The target is the UPF0125 protein JSR36_01940 from Pseudomonadota: MSGAPDKGCTVAYATPGRQFLWPLRLPAGASIGDALAAARAQAGDAGEAVPWDRALVGIFGQVRRRSDGFADGDRIEIYRPLAHDPRERRREQVARARRAGRGG

The starting design is a 64-residue minibinder: MEKFKLLKRIRTEKYTFYTFSFNGKKYFYTKGKKPTFSDHVINPYSKEEREKAKKKIEEVLAQQ

Folding the sequences together gives this model.
Amino acid sequence: MSGAPDKGCTVAYATPGRQFLWPLRLPAGASIGDALAAARAQAGDAGEAVPWDRALVGIFGQVRRRSDGFADGDRIEIYRPLAHDPRERRREQVARARRAGRGG
Amino acid sequence: MEKFKLLKRIRTEKYTFYTFSFNGKKYFYTKGKKPTFSDHVINPYSKEEREKAKKKIEEVLAQQ
């Protein structure tokens, strides 16, 4: 008797000037993290700028963990990091400095 | 002579994901408890091309 059938998904990543889509066929037990690895292997050099390891990922607008599974046909979206929000970075830097000063 | 090249290998806890080039075309192979093979999902190659590539990939991986 055969095991569970393979499942499909699409890994997606977009920047203002470019969109990447990696349609995949994966084992039934594959996680979102496995799907990202498979997409990265398919992308090769074209995927160098994609934040494979650090970005938030989601399905239907809901942030998911890399350890989560996915359903056949799901679109797994890689979200651009907030690294280009200087107000957010400044707030974090100020908060860290205050903690370090107090802990001193 | 048939051209065959490993383009990328990425391992996770449960799987190894390979991208191969065979005769100018890309193929994707997932090694785990049960292997999975595919070509380019959007524009799949002929059945003959896929079967030939799968056989070659499995032959090469068995030699490791």

The site combines a target helix, bearing Asp34, Ala37, Ala38, Arg40, Ala41 and Gln42, with the strand from Pro23 to Leu26 and the loop that follows it. The binder meets this surface mainly with side chains from four strands. All structures and outcomes here are computed by a model, and none is a laboratory measurement. Each variant is made from the running best, initially the starting design, and is compared with it.

The first variant is F28L/K34E. Binder Phe28, on the third strand, rests against target Gln42, while binder Lys34 lies in a loop with no steady target contact. The pair is predicted to impair binding. Leu28 only grazes target Leu24, Ala38 and Gln42, and Glu34 brushes target Pro27. Looser packing at position 28 may be responsible, though the charge reversal could also contribute.

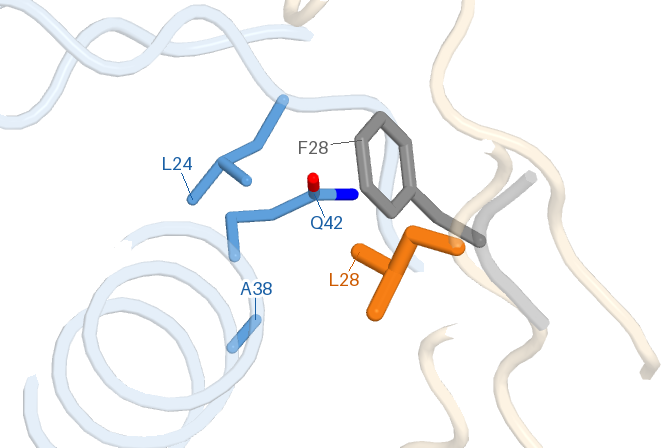
F28L beside target Leu24, Ala38 and Gln42, with the old side chain gray, the new one orange and the target's residues blue. In every panel, a dashed line is a polar contact in that particular model; the text follows the consensus of the predictions, so the two can differ.

K8E reverses the charge of a first-strand lysine that lies against target Ala41. Predicted affinity is much lower, and the model finds no reliable bound arrangement. The lost contact alone hardly explains this. Ala41 is near the C-terminal end of the target helix, where exposed carbonyls may favor a positive neighbor over a negative one.

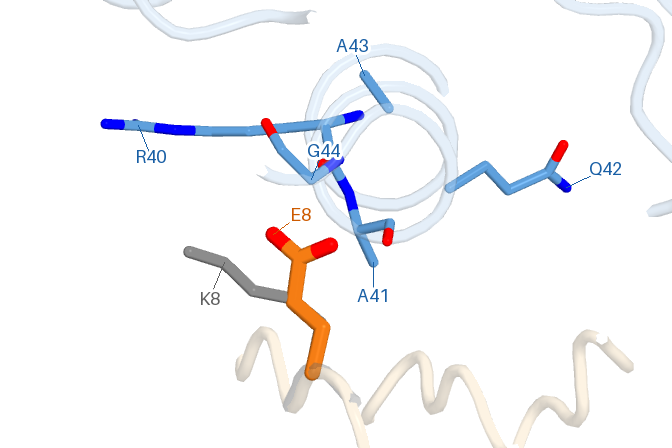
K8E, laid onto the earlier design's pose, with target Arg40, Ala41 and Gln42.

I10V removes one carbon from a first-strand side chain that spans target Ala37, Arg40 and Ala41. The variant underperforms badly in silico. Val10 reaches only Ala41. Alanines protrude very little from a helix, so the binder probably has to supply the reach, and valine falls short.

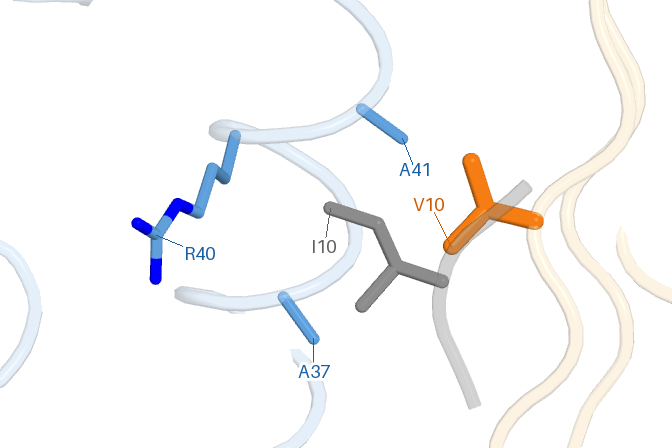
I10V with target Ala37, Arg40 and Ala41.

On the binder's second strand, Y15G deletes a ring that covers target Pro27, Ala30 and Asp34. This is expected to be a far weaker binder, with no dependable docking position. Aromatic rings pack well against proline, whereas glycine offers no such surface and may also loosen the strand.

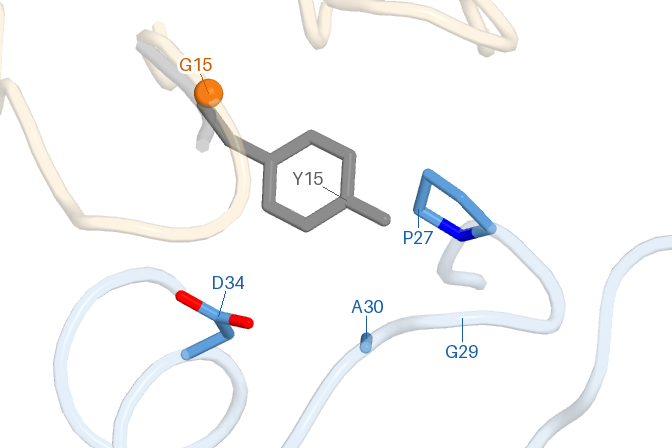
Y15G, laid onto the earlier design's pose, with target Pro27, Ala30 and Asp34.

T12H/F28Q changes a loop threonine that touches and hydrogen-bonds to target Asp34, along with the phenylalanine beside target Gln42. Predicted affinity is lower. His12 keeps the Asp34 bond and also touches target Gly33 and Ala37, while Gln28 meets target Ala38 and bonds to its backbone. Binder Thr19 and His40 gain bonds to target Gln42. However, binder Ile10 loses target Ala37, and binder Lys14 loses its bond to the backbone of target Gly29. The added polar contacts may not repay the cost of shedding water and disturbing existing packing.

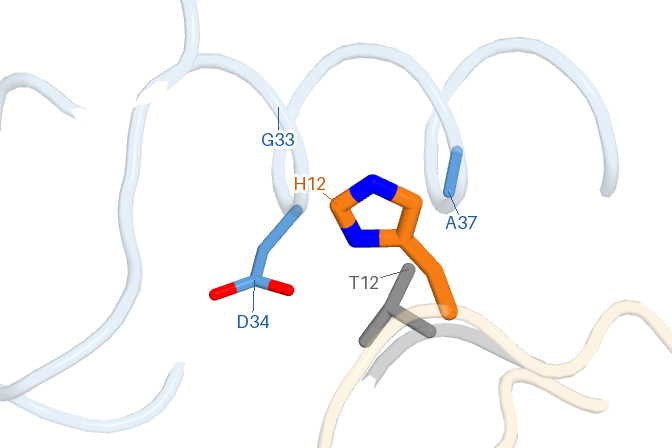
T12H with target Gly33, Asp34 and Ala37.

K8P/F28Y alters the binder residues that lie against target Ala41 and Gln42, respectively. It is predicted to diminish binding sharply, and no convincing complex emerges. Proline removes the positive charge and a backbone hydrogen-bond donor from the strand, which is a plausible cause, but the effect of the tyrosine cannot be separated from it.

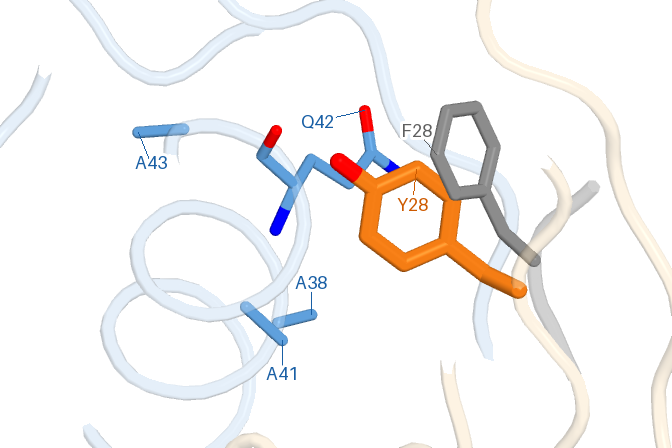
F28Y, laid onto the earlier design's pose, with target Ala38, Ala41 and Gln42.

Y15R/F17M replaces two second-strand rings: Tyr15, over target Pro27, Ala30 and Asp34, and Phe17, against target Leu26, Asp34, Ala37 and Ala38. In silico, the variant underperforms by a wide margin, and its placement is uncertain. Two flexible chains probably cannot reproduce the broad, rigid surface of the rings, even though arginine could in principle pair with Asp34.

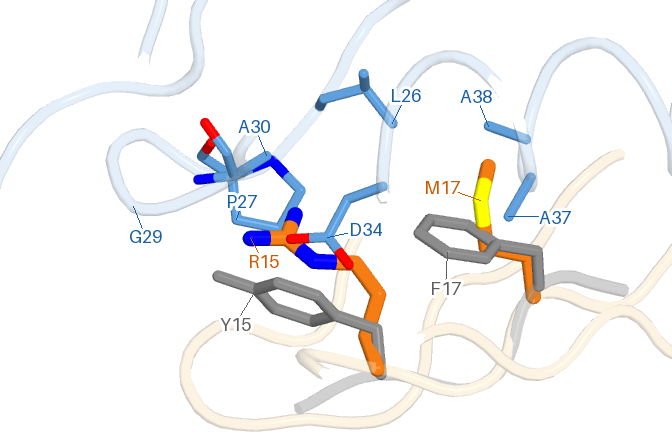
Y15R/F17M, laid onto the earlier design's pose, with target Leu26, Pro27, Ala30, Asp34, Ala37 and Ala38.

F28M/T36M puts methionine in place of both the phenylalanine at target Gln42 and a fourth-strand threonine that touches target Pro27. The pair is predicted to improve binding and becomes the running best. Met28 contacts target Ala38, Ala41 and Gln42, and Met36 extends across target Asp6, Arg25, Leu26 and Pro27. Binder Val41 also gains a contact with target Leu24. Wider nonpolar packing is the likely benefit, although neither mutation can be credited alone.

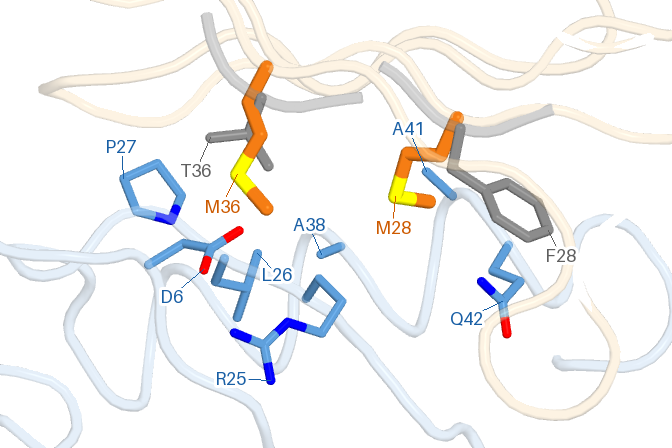
F28M/T36M with target Asp6, Arg25, Leu26, Pro27, Ala38, Ala41 and Gln42.

M36V shortens the newly placed methionine that lies across target Asp6, Arg25, Leu26 and Pro27. It outperforms the running best in silico, so Val36 is carried forward with Met28. Valine keeps all of those partners except Leu26, and binder Met28 loses target Ala38. The contacts therefore do not explain the gain. Valine's preference for strands and its lower flexibility may hold this part of the binder in a suitable shape.

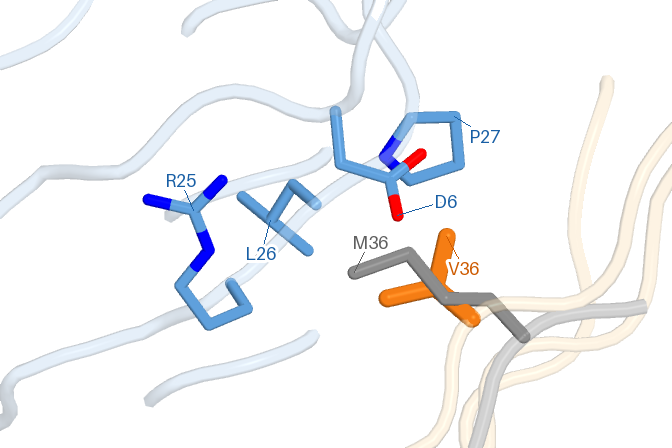
M36V with target Asp6, Arg25, Leu26 and Pro27.

K8D places a short acidic side chain where the lysine meets target Ala41. It is predicted to impair binding severely, leaving no well-defined complex. The result matches that of glutamate and is consistent with a helix end that disfavors negative charge.

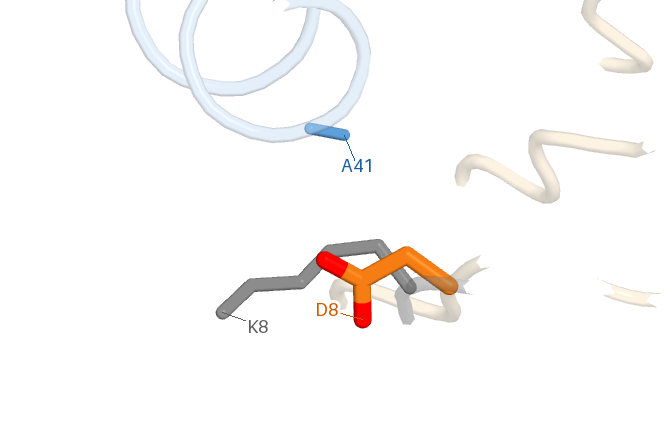
K8D with target Ala41.

F17M, this time alone, replaces the ring that contacts target Leu26, Asp34, Ala37 and Ala38. Predicted affinity is far lower, and the model cannot place the binder with confidence. This mutation is thus enough for a large loss without Y15R. Nonpolar character seems insufficient here without the shape of the ring.

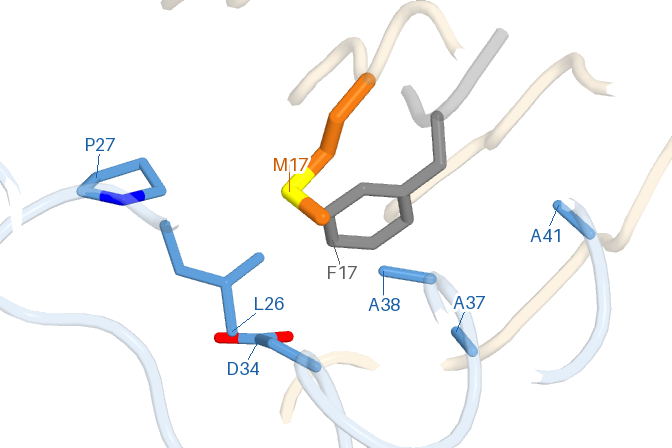
F17M with target Leu26, Asp34, Ala37 and Ala38.

F17G/K34P removes the same phenylalanine side chain and changes a loop lysine that now skims target Ala4, Asp6 and Pro27. The variant is expected to be a much weaker binder and has no reliable docked structure. Glycine would leave a gap over target Leu26 and the helix, which could account for the result whatever the proline does.

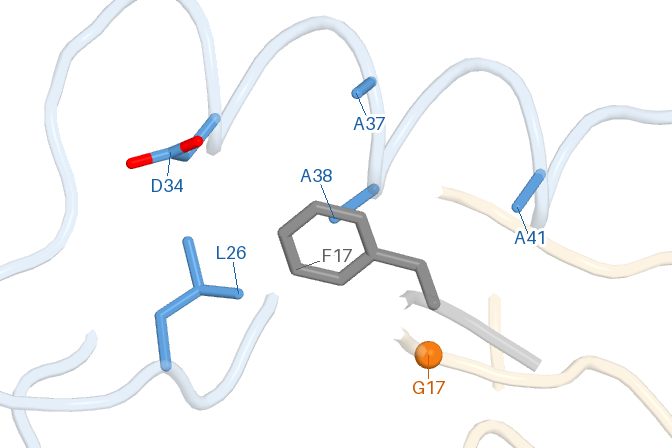
F17G, laid onto the earlier design's pose, with target Leu26, Asp34, Ala37 and Ala38.

K8I/K14Y exchanges two binder lysines, one against target Ala41 and the other now only just reaching target Gly29. The pair is predicted to diminish binding greatly, with no trustworthy arrangement of the two chains. Every replacement of Lys8 so far removes its positive charge, which may be the common cause, but Tyr14 could share responsibility.

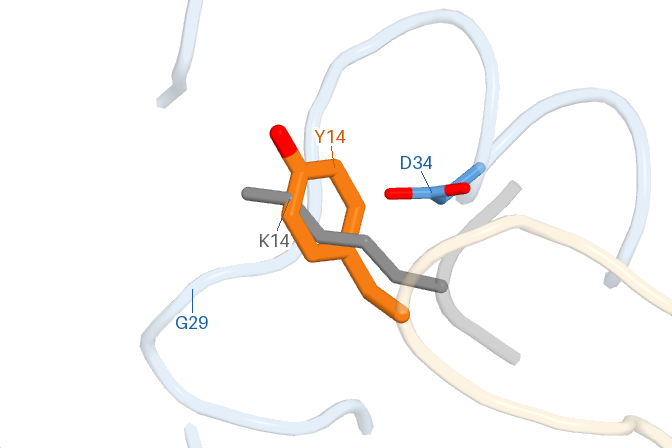
K14Y, laid onto the earlier design's pose, with target Gly29 and Asp34.

Y15H/F17H substitutes histidine for both rings that cover the target from Leu26 and Pro27 across to the helix. It underperforms heavily in silico, and the binding mode is unresolved. Histidine is aromatic but smaller and more polar, so it probably suits this largely nonpolar patch poorly.

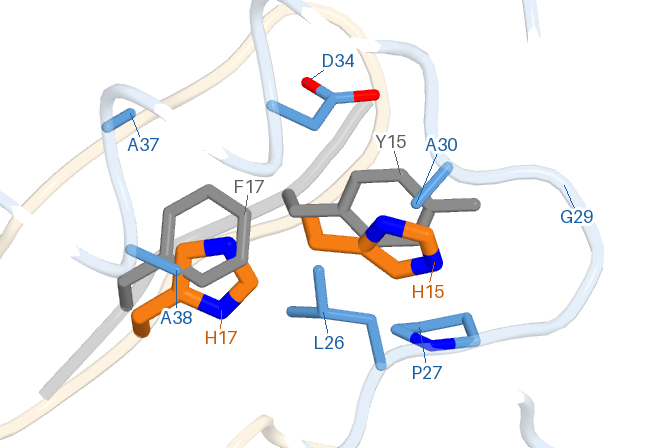
Y15H/F17H, laid onto the earlier design's pose, with target Leu26, Pro27, Ala30, Asp34, Ala37 and Ala38.

F17Y adds a single hydroxyl to the ring lying against target Leu26, Asp34, Ala37 and Ala38. Predicted affinity is much lower, and no credible complex forms in the model. The hydroxyl may be crowded or buried without a partner. Together with the other replacements, this suggests a space closely matched to phenylalanine.

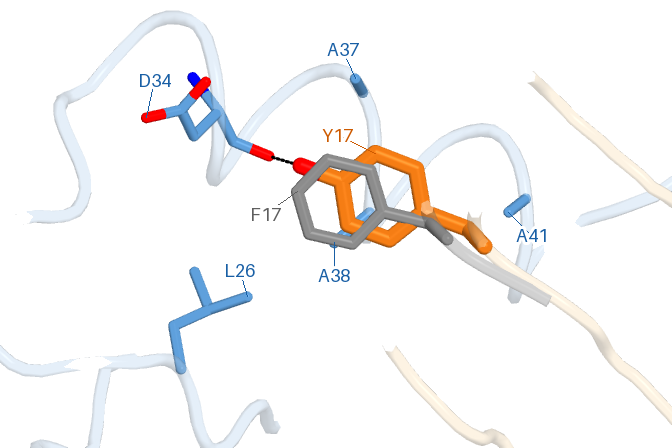
F17Y with target Leu26, Asp34, Ala37 and Ala38.

Y15G/V36S trims two binder residues that share target Pro27. The tyrosine also touches target Ala30 and Asp34, and the valine touches target Asp6 and Arg25. A far weaker binder is expected, and its position is uncertain. Because Y15G alone already causes a large predicted loss, little can be learned about the serine.

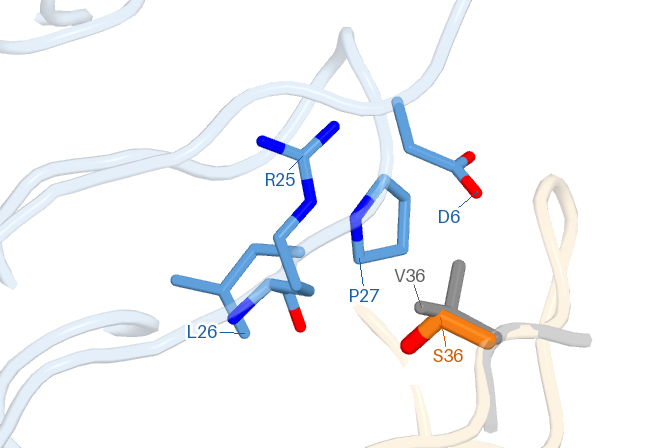
V36S, laid onto the earlier design's pose, with target Asp6, Arg25, Leu26 and Pro27.

I10Q/M28R introduces polar side chains in place of the isoleucine on target Ala37, Arg40 and Ala41 and the methionine on target Gln42. It is predicted to impair binding strongly, and the model settles on no clear arrangement. The helix's alanine methyl groups offer nothing to an amide or a charge, so either mutation could be costly.

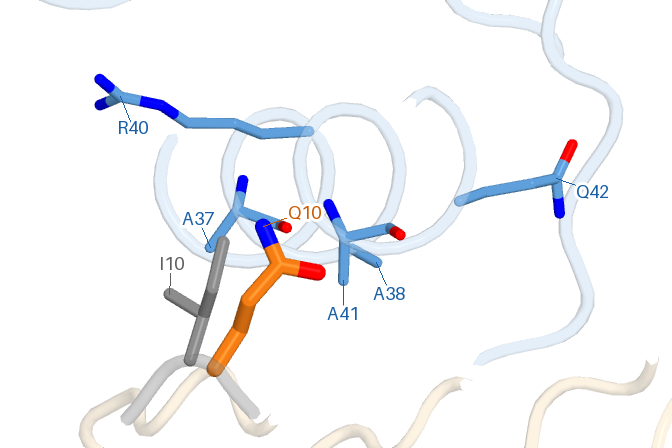
I10Q, laid onto the earlier design's pose, with target Ala37, Arg40 and Ala41.

T19F replaces a second-strand threonine that hydrogen-bonds to the backbone of target Ala41. The variant falls far below the running best in silico and lacks a dependable bound structure. Phenylalanine cannot supply that bond, and its bulk may push the sheet away from the helix.

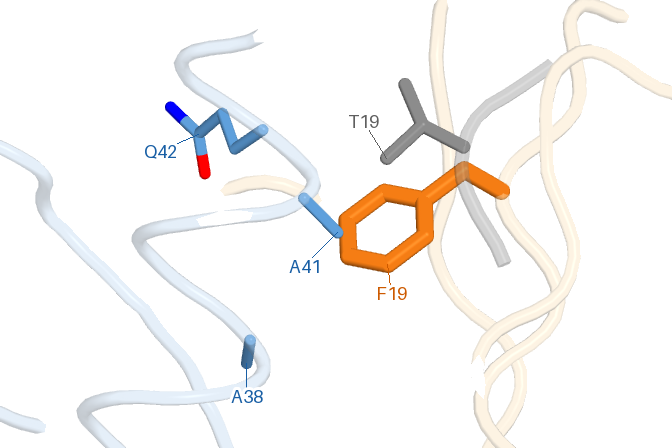
T19F with target Ala38, Ala41 and Gln42.

S38D/V41E makes two binder residues acidic: a fourth-strand serine against target Arg25 and a loop valine against target Pro23 and Leu24. Predicted affinity is far lower. Neither new side chain holds a steady target contact, so no lasting salt bridge to Arg25 appears. Binder Met28 regains target Ala38, but binder Lys26 loses a hydrogen bond to the backbone of target Gln42. The carboxylates probably prefer water to this surface, though their separate effects are unknown.

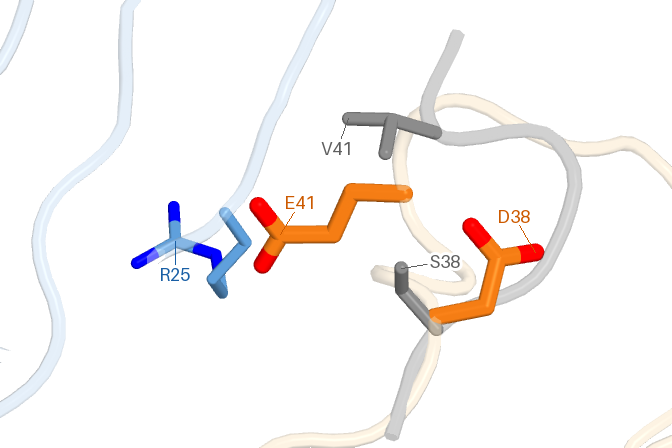
S38D/V41E with target Arg25, the old binder laid onto the new pose.

The best design overall carries F28M/T36V relative to the start. It has a confidently modelled interface and is expected to be a stronger binder than the starting design: MEKFKLLKRIRTEKYTFYTFSFNGKKYMYTKGKKPVFSDHVINPYSKEEREKAKKKIEEVLAQQ

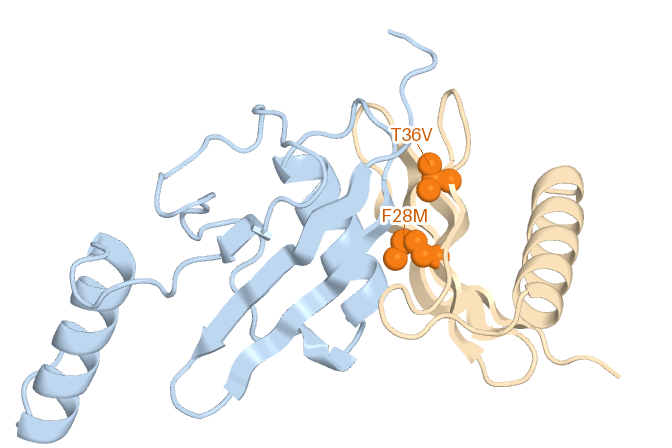
The whole final complex, with the target pale blue, the binder pale orange and the side chains that differ from the start as orange spheres.

The predictions favor a binder that covers the target's small nonpolar residues with closely fitted side chains. Phe17 lies over target Leu26, Ala37 and Ala38, Tyr15 covers target Pro27 and Ala30, and Ile10 supplies the reach to target Ala37, Arg40 and Ala41. Lysine is favored at binder position 8, and a small hydrogen-bond donor at position 19, both beside target Ala41. The best design also keeps polar links from Thr12 to target Asp34 and from Lys26 to the backbone of target Gln42.

Along the target strand, the predictions favor compact valine over methionine at binder position 36, with Ser38 and Val41 left in place. Methionine at position 28 belongs to the best combination, although it is never tested alone. The changes to avoid are acids at position 8 or at 38 and 41 together, a shorter side chain at 10, loss of the ring at 15, a bulky ring at 19, and even close substitutes for Phe17.